# Editing a nanobody against a GK1464-like domain

The target was a GK1464-like domain-containing protein from Paenibacillus.

Target sequence: MTTTHNASTPLQAIEDELERSAARIMADFAVDSCVAFVGKEKEDRLHAGYSVRRGNDFILIRRLHAATAAGGYRPVEDRWTLEIDNRVAGEGYPDVEAALDAAGIFTRK

Starting nanobody, numbered sequentially along the chain: QVQLVESGGGSVQAGGSLRLSCAASGSTSNIDVMGWFRQAPGKEREGVAALFVHFGLTYYANSVKGRFTVSLDNAKNTVYLQMNSLKPEDTALYYCAALDGRGRTVSNRSAYDYWGQGTQVTVSA

Here is the predicted structure of the unmutated complex.
């Protein structure tokens, strides 16, 4: 018997992916919290990513998404940006884990 | 435990301004997000603005961008919502909320842990 599921809304699909990735970060790294966020910049653009905390150390890892003609959102680049103290500390990371490694203050488990 | 007390609500004519305050007390050291929510009669509660306490990163609902500003005074453990260019559709009960992120994942869809009692904002045409 085949079960067919309705697709999530485009924004909900992004949120679901972010929640899964945040759970992986909490599982794989020694961190105190991981807060997944979606923040709209414009009607056709949003930033999505993670605020990761260990003690007094905080980083932000995010990328920009653009609206598509089909009504969803897709990353403008398939690369992540690392921010520390509200400044870009690095760009072009292939995934969130690479950005966490580059930050140099979070230990893998 | 964290306690949140809102103030600053009231009645105003369209185009006017109000500033809401939310004083936080208790065990606030692990609060990662402070948010403002509102609920109009017959509608679901909706997020209005949020602030990441440690980074100062802010979010706004599309309906309030450019008109509302959320800010934090760390010395007073107080979050503010400055509301300018108010419209009748901004009429609602406004709530402050706080989210403790220690030891867990948190997202835009997470239930906030602590809530204030709410303060009424009424905007007349």

Every structure was predicted, and every binding outcome was computed from those structures rather than measured.

## CDR2 and CDR3 along the target's strands

The first variant carried binder edits Leu57→Val and Arg104→Met. In the starting design, the initial reference, Leu57 rested on target Phe37 and Leu60, while Arg104 grazed target Met26 and Asp32 through Cys34. The predicted effect on binding was strongly unfavorable, and neither edit was kept. No reliable pose emerged to explain why.

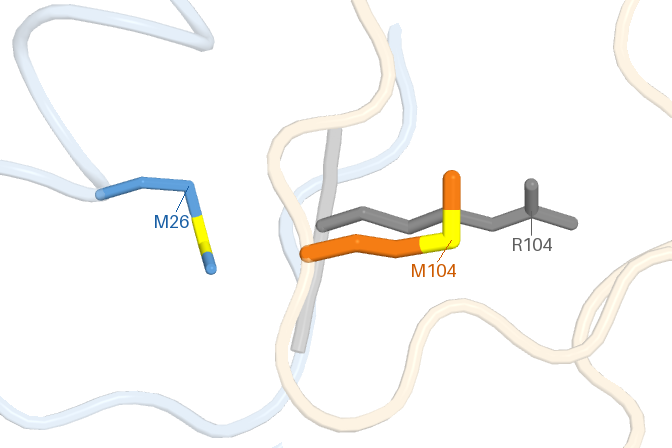
Arg104→Met near target Met26, with the old side chain gray, the new one orange and the target blue. Here and below, any dashes link polar atoms that lie close in one sampled model; only those that persist from model to model count as bonds in the text.

Asn108→Leu replaced a residue that touched target Phe37 and hydrogen-bonded to the target backbone at Ala36 and Val38. The model expected binding to roughly hold, and the reference stood. Leu108 found no steady partner, and binder Val106 lost its backbone bond to target Cys34, suggesting that these contacts were dispensable here.

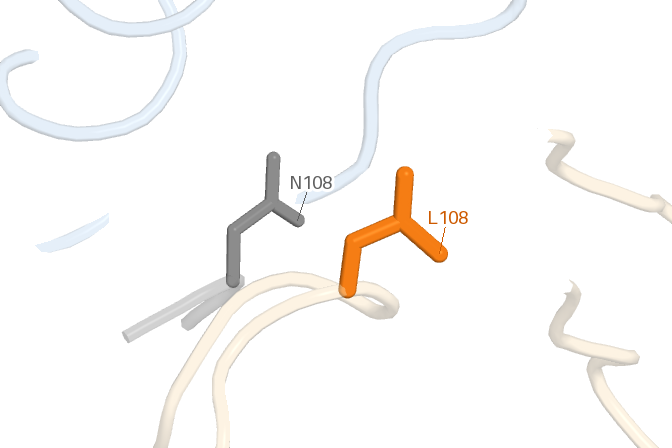
Asn108→Leu, with no target residue near enough to draw.

Arg102→Tyr came with Asn108→His. Arg102 skirted target Asp32, Ser33 and Arg53, and Asn108 held the contacts just described. Predicted engagement of the target waned sharply. The variant could not be placed with confidence, leaving each edit's role unresolved.

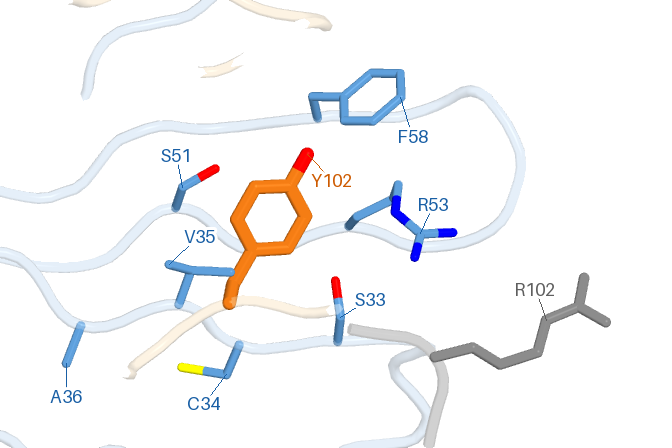
Arg102→Tyr with target Ser33, Val35, Arg53 and Phe58.

Gly101→Phe and Arg104→Ser altered residues in faint contact with target Asp32 and Ser33, with Gly101 also near target Arg53. The model indicated greatly impaired binding. No dependable pose formed; a ring may have crowded the loop, or Arg104 may have mattered beyond its contacts.

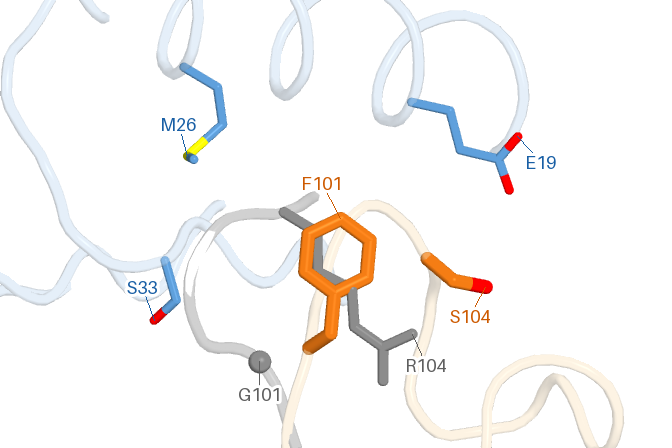
Gly101→Phe and Arg104→Ser with target Glu19, Met26 and Ser33.

Phe52→Leu changed a CDR2 side chain lying against target Val35 and Phe37. Owing to this edit, the modelled complex strengthened, and the variant became the reference. Leu52 still met target Phe37, and the backbone of binder Asn30 gained a hydrogen bond to target Arg53, although binder Arg109 let go of target Glu15. A smaller hydrophobic side chain perhaps let the loops settle better on the strands.

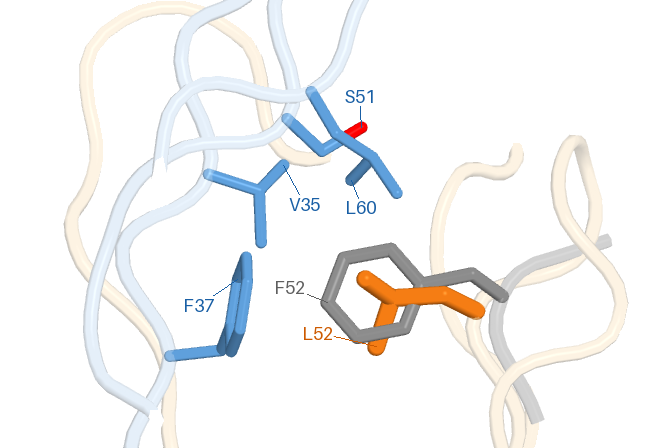
Phe52→Leu with target Val35, Phe37, Ser51 and Leu60.

Val106→Ala shortened a side chain that touched target Val35. The computed effect was about neutral, and the edit was not kept. Ala106 bonded backbone to backbone with target Ala36; binder Leu57 reached target Arg62, while binder Tyr59 left target Val38 and Gly39. Backbone pairing, which needs no large side chain, may have compensated.

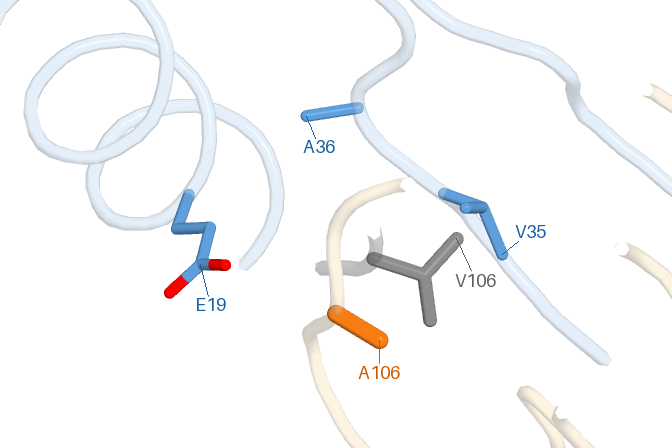
Val106→Ala with target Glu19, Val35 and Ala36.

## CDR1 at target Arg53, and neighboring CDR3

Asp32→Leu was paired with Thr105→Val. Binder Asp32 hydrogen-bonded to target Ser33, touched target Val35 and formed a salt bridge with target Arg53; Thr105 lay against target Ala22. The model expected binding to fall steeply. No trustworthy pose remained. Leucine could supply neither polar bond, a plausible cause, though the edits were not separated.

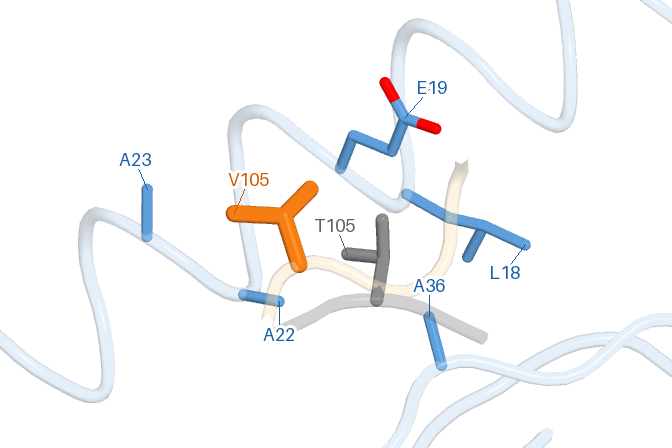
Thr105→Val with target Glu19, Ala22 and Ala23.

Asp32→Trp and Arg104→Ala replaced the same aspartate and an arginine that now only brushed target Cys34. Modelled engagement dropped far below the reference. Without a reliable pose, lost charge and added bulk beside target Arg53 were only possible explanations.

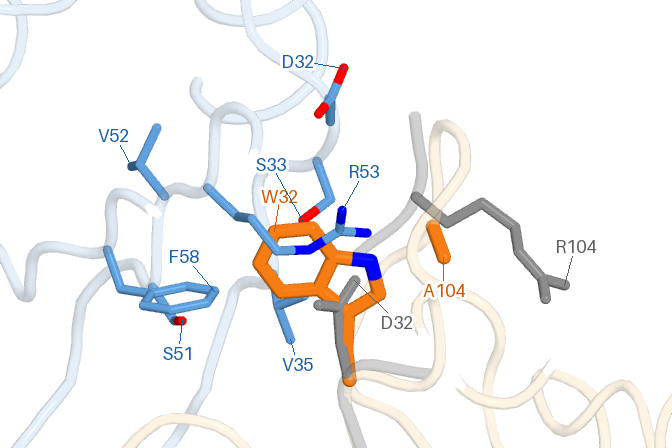
Binder Asp32→Trp and Arg104→Ala with target Ser33, Val35 and Arg53.

Asp32→Asn, made alone, put a neutral group of similar shape in place of the partner of target Arg53. The model's output was impaired binding. In a shifted pose, Asn32 hydrogen-bonded to target Ser33 and Ser51 and touched target Val35 and Phe58, while binder Arg104 reached target Glu19 and Ala36. Target Arg53 lost both the salt bridge and a bond from binder Asn30, suggesting that the new contacts could not replace the charge.

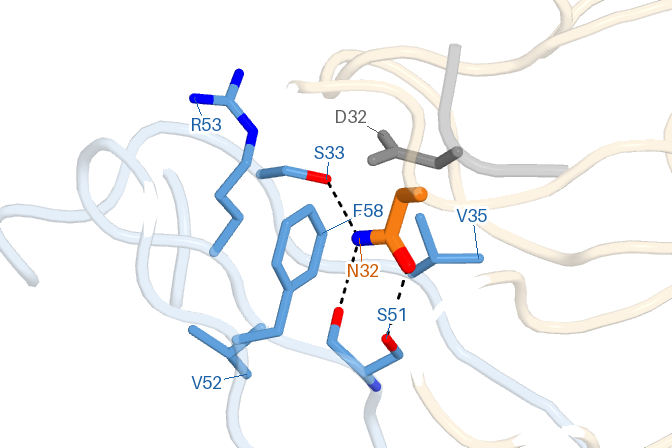
Binder Asp32→Asn with target Ser33, Ser51, Arg53 and Phe58.

## The CDR3 loop and CDR2 aromatics

Phe55→Tyr accompanied Gly103→Pro. Phe55 nestled among target Ser51, Phe58, Ile59 and Leu60, while Gly103 lightly met target Met26 and Asp32. With these edits, the predicted complex weakened greatly. No pose was convincing; either a hydroxyl in a largely nonpolar patch or a stiffened loop could have been responsible.

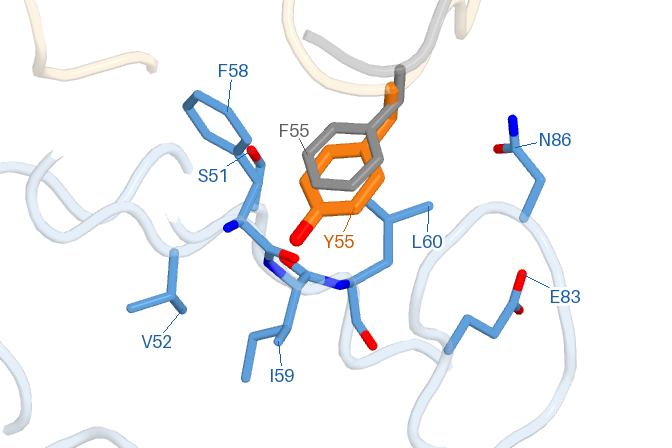
Phe55→Tyr with target Ser51, Phe58, Ile59 and Leu60.

Gly103→Leu changed only that glycine near target Met26 and Asp32. The computed effect was highly unfavorable for binding. The binder found no reliable position, suggesting that this site needed glycine's small size or backbone freedom despite its sparse contacts.

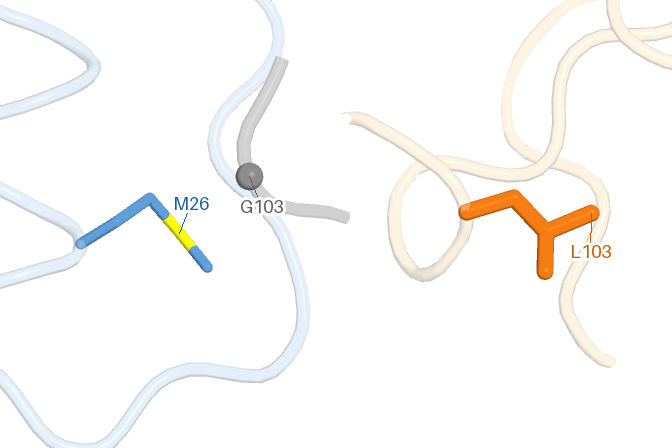
Gly103→Leu near target Met26.

Arg104→Pro and Thr105→Ala changed residues that skimmed target Cys34 and rested on target Ala22, respectively. For this pair, binding was expected to fall. The pose moved, bringing both new residues against target Glu19 and Ala105 against target Glu15 too. Binder Gly103 now paired with the backbone of target Cys34, so the loop may have slipped into a less suitable alignment.

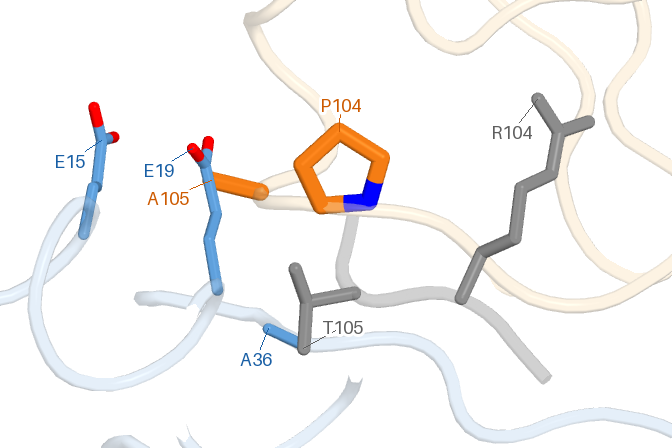
Arg104→Pro and Thr105→Ala with target Glu15, Glu19 and Ala36.

Tyr59→His was combined with Arg102→Gln. Tyr59 covered target Phe37, Val38 and Gly39, whereas Arg102 hardly reached target Asp32, Ser33 and Arg53. Predicted engagement persisted about unchanged, and the reference stood. His59 hydrogen-bonded to the backbone of target Val38, and Gln102 touched target Asp32 and bonded to target Arg53. These polar gains may have balanced the lost packing.

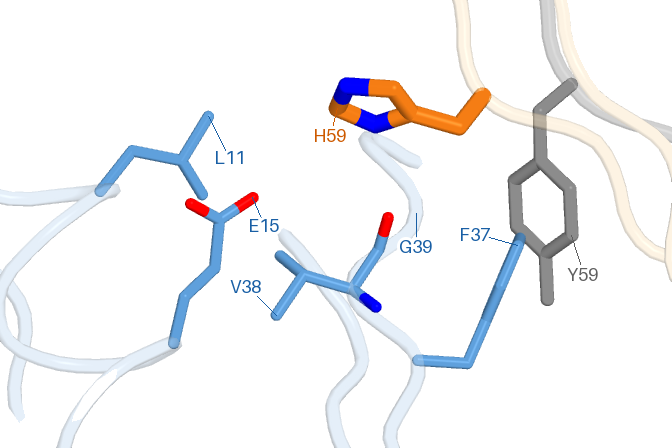
Tyr59→His with target Phe37, Val38 and Gly39.

## The target helix and the surroundings of Arg53

Ser107→Thr and Asn108→Leu replaced residues with no steady target contact in this reference. The model indicated improved binding, and the variant became the reference. Thr107 met target Glu15 and Glu19, and Leu108 met target Phe37. Binder Val33 reached target Val35, and binder Arg109 regained its salt bridge with target Glu15. Added packing probably helped. Asn108→Leu alone had been neutral, but in the starting design, so neither edit could take sole credit.

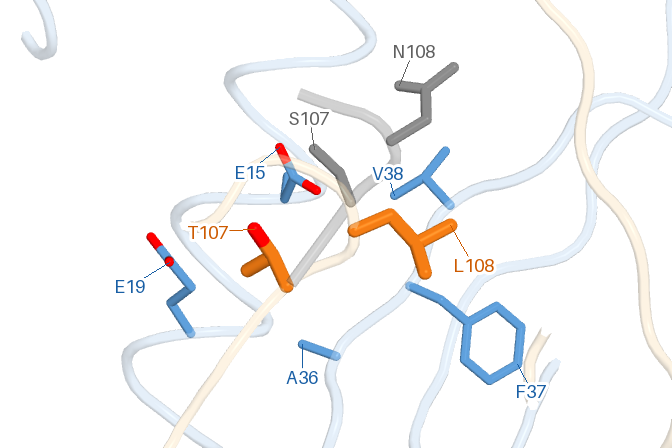
Ser107→Thr and Asn108→Leu with target Glu15, Glu19 and Phe37.

Asn30→Ser came with Thr105→His. Asn30 bonded to target Arg53 through both backbone and side chain, and Thr105 touched target Ala22. Owing to this pair, the modelled complex strengthened, and both edits entered the reference. Ser30 kept the backbone bond, while His105 spanned target Ala22 and Ala23. Broader coverage of the helix was a plausible reason, though neither edit was tested alone.

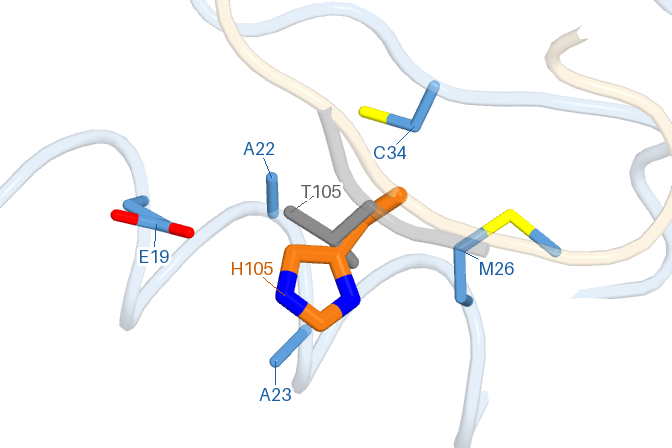
Thr105→His with target Glu19, Ala22, Ala23 and Met26.

His54→Ile changed a CDR2 residue that lay against target Arg53 and Phe58 and bonded through its backbone to target Asn86. The predicted effect was severely unfavorable. Of those partners Ile54 kept only Phe58, and binder Val33 left target Val35, although binder Leu52 and Leu57 gained contacts. The flat, polar ring apparently suited this site better than a branched hydrocarbon.

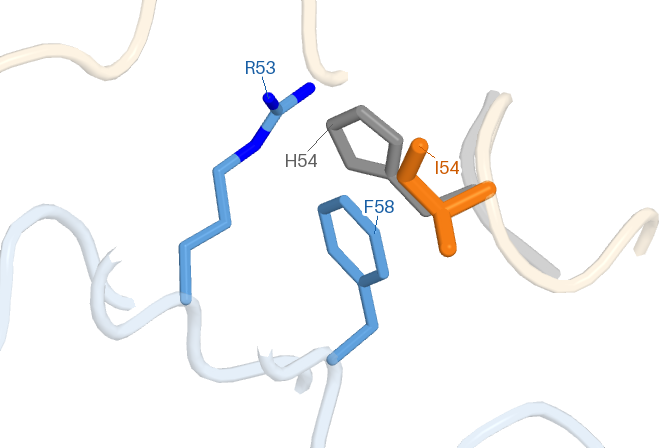
His54→Ile with target Arg53 and Phe58.

His105→Leu and Arg109→Tyr replaced the ring over target Ala22 and Ala23 and the salt-bridge partner of target Glu15. The model expected binding to fall. Leu105 touched target Glu19, Ala22 and Cys34, and Tyr109 stayed against target Glu15 without pairing charges. Losing the salt bridge, the Ala23 contact or both may have been the cost.

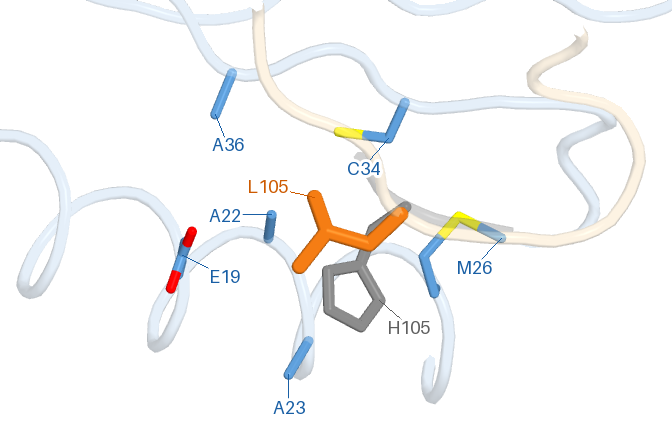
His105→Leu with target Glu19, Ala22, Ala23 and Cys34.

Asp32→Thr revisited the binder aspartate contacting target Ser33, Val35 and Arg53. Computed engagement waned drastically. No credible pose resulted, consistent with a need for negative charge here, since every uncharged replacement had fared poorly.

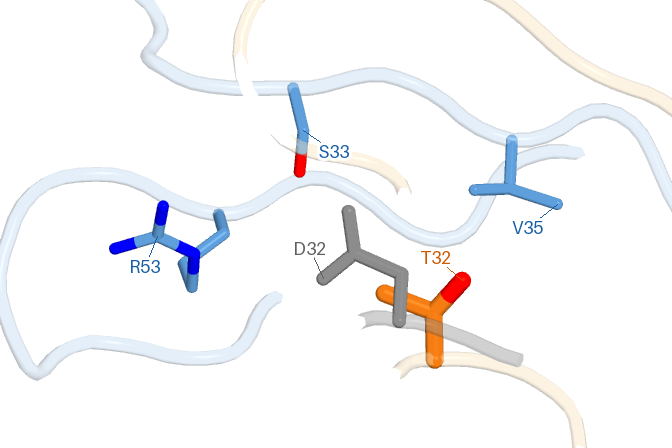
Binder Asp32→Thr with target Ser33, Val35 and Arg53.

Ser30→Thr and Gly103→Pro altered residues whose backbones bonded to target Arg53 and target Asp32, respectively. The model's output was heavily impaired binding. Both bonds vanished, and binder Leu52 and His54 lost contacts, although binder Gly101 picked up target Arg53. Proline lacks a backbone hydrogen to donate and restricts the loop, which fitted the earlier Gly103 results, but Thr30 may also have contributed.

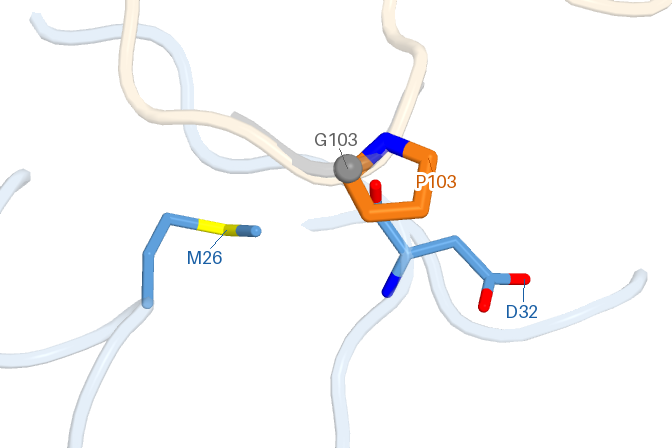
Gly103→Pro with target Met26 and Asp32.

## The whole interface

The best design carried Asn30→Ser, Phe52→Leu, Thr105→His, Ser107→Thr and Asn108→Leu. Its predicted binding was far better than the starting design's, with moderate confidence in the modelled interface.

Final nanobody: QVQLVESGGGSVQAGGSLRLSCAASGSTSSIDVMGWFRQAPGKEREGVAALLVHFGLTYYANSVKGRFTVSLDNAKNTVYLQMNSLKPEDTALYYCAALDGRGRHVTLRSAYDYWGQGTQVTVSA

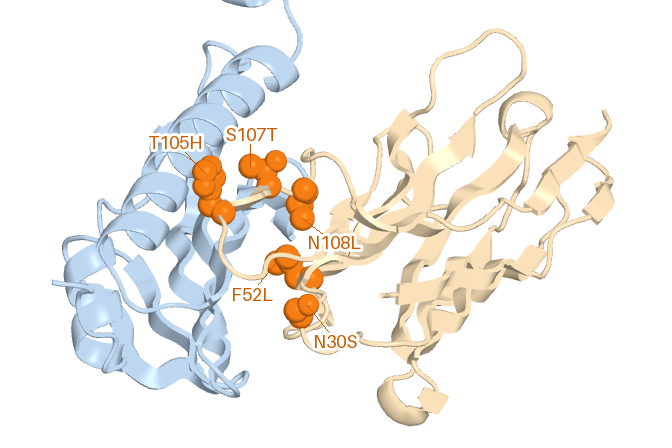
The final complex, with the target pale blue, the binder pale orange and side chains differing from the start as orange spheres.

On the target's strands, the predictions favored a negatively charged binder Asp32 facing target Arg53, with the polar ring of binder His54 alongside. Binder Leu52, preferred over phenylalanine, covered target Val35 and Phe37. Binder Phe55, Leu57, Tyr59 and Leu108 extended this largely nonpolar surface, though their individual value was less certain. CDR3 paired with the target backbone through binder Gly103, Arg104 and Val106.

Against the helix, the favored combination was binder His105 over the target's alanines, a compact binder Thr107 at target Glu19, and a positive binder Arg109 at target Glu15. The predictions argued against neutralizing binder Asp32, putting a branched aliphatic residue at position 54, or adding bulk or rigidity at Gly103. Every variant lacking Arg104 also fared worse, though always with a second edit present.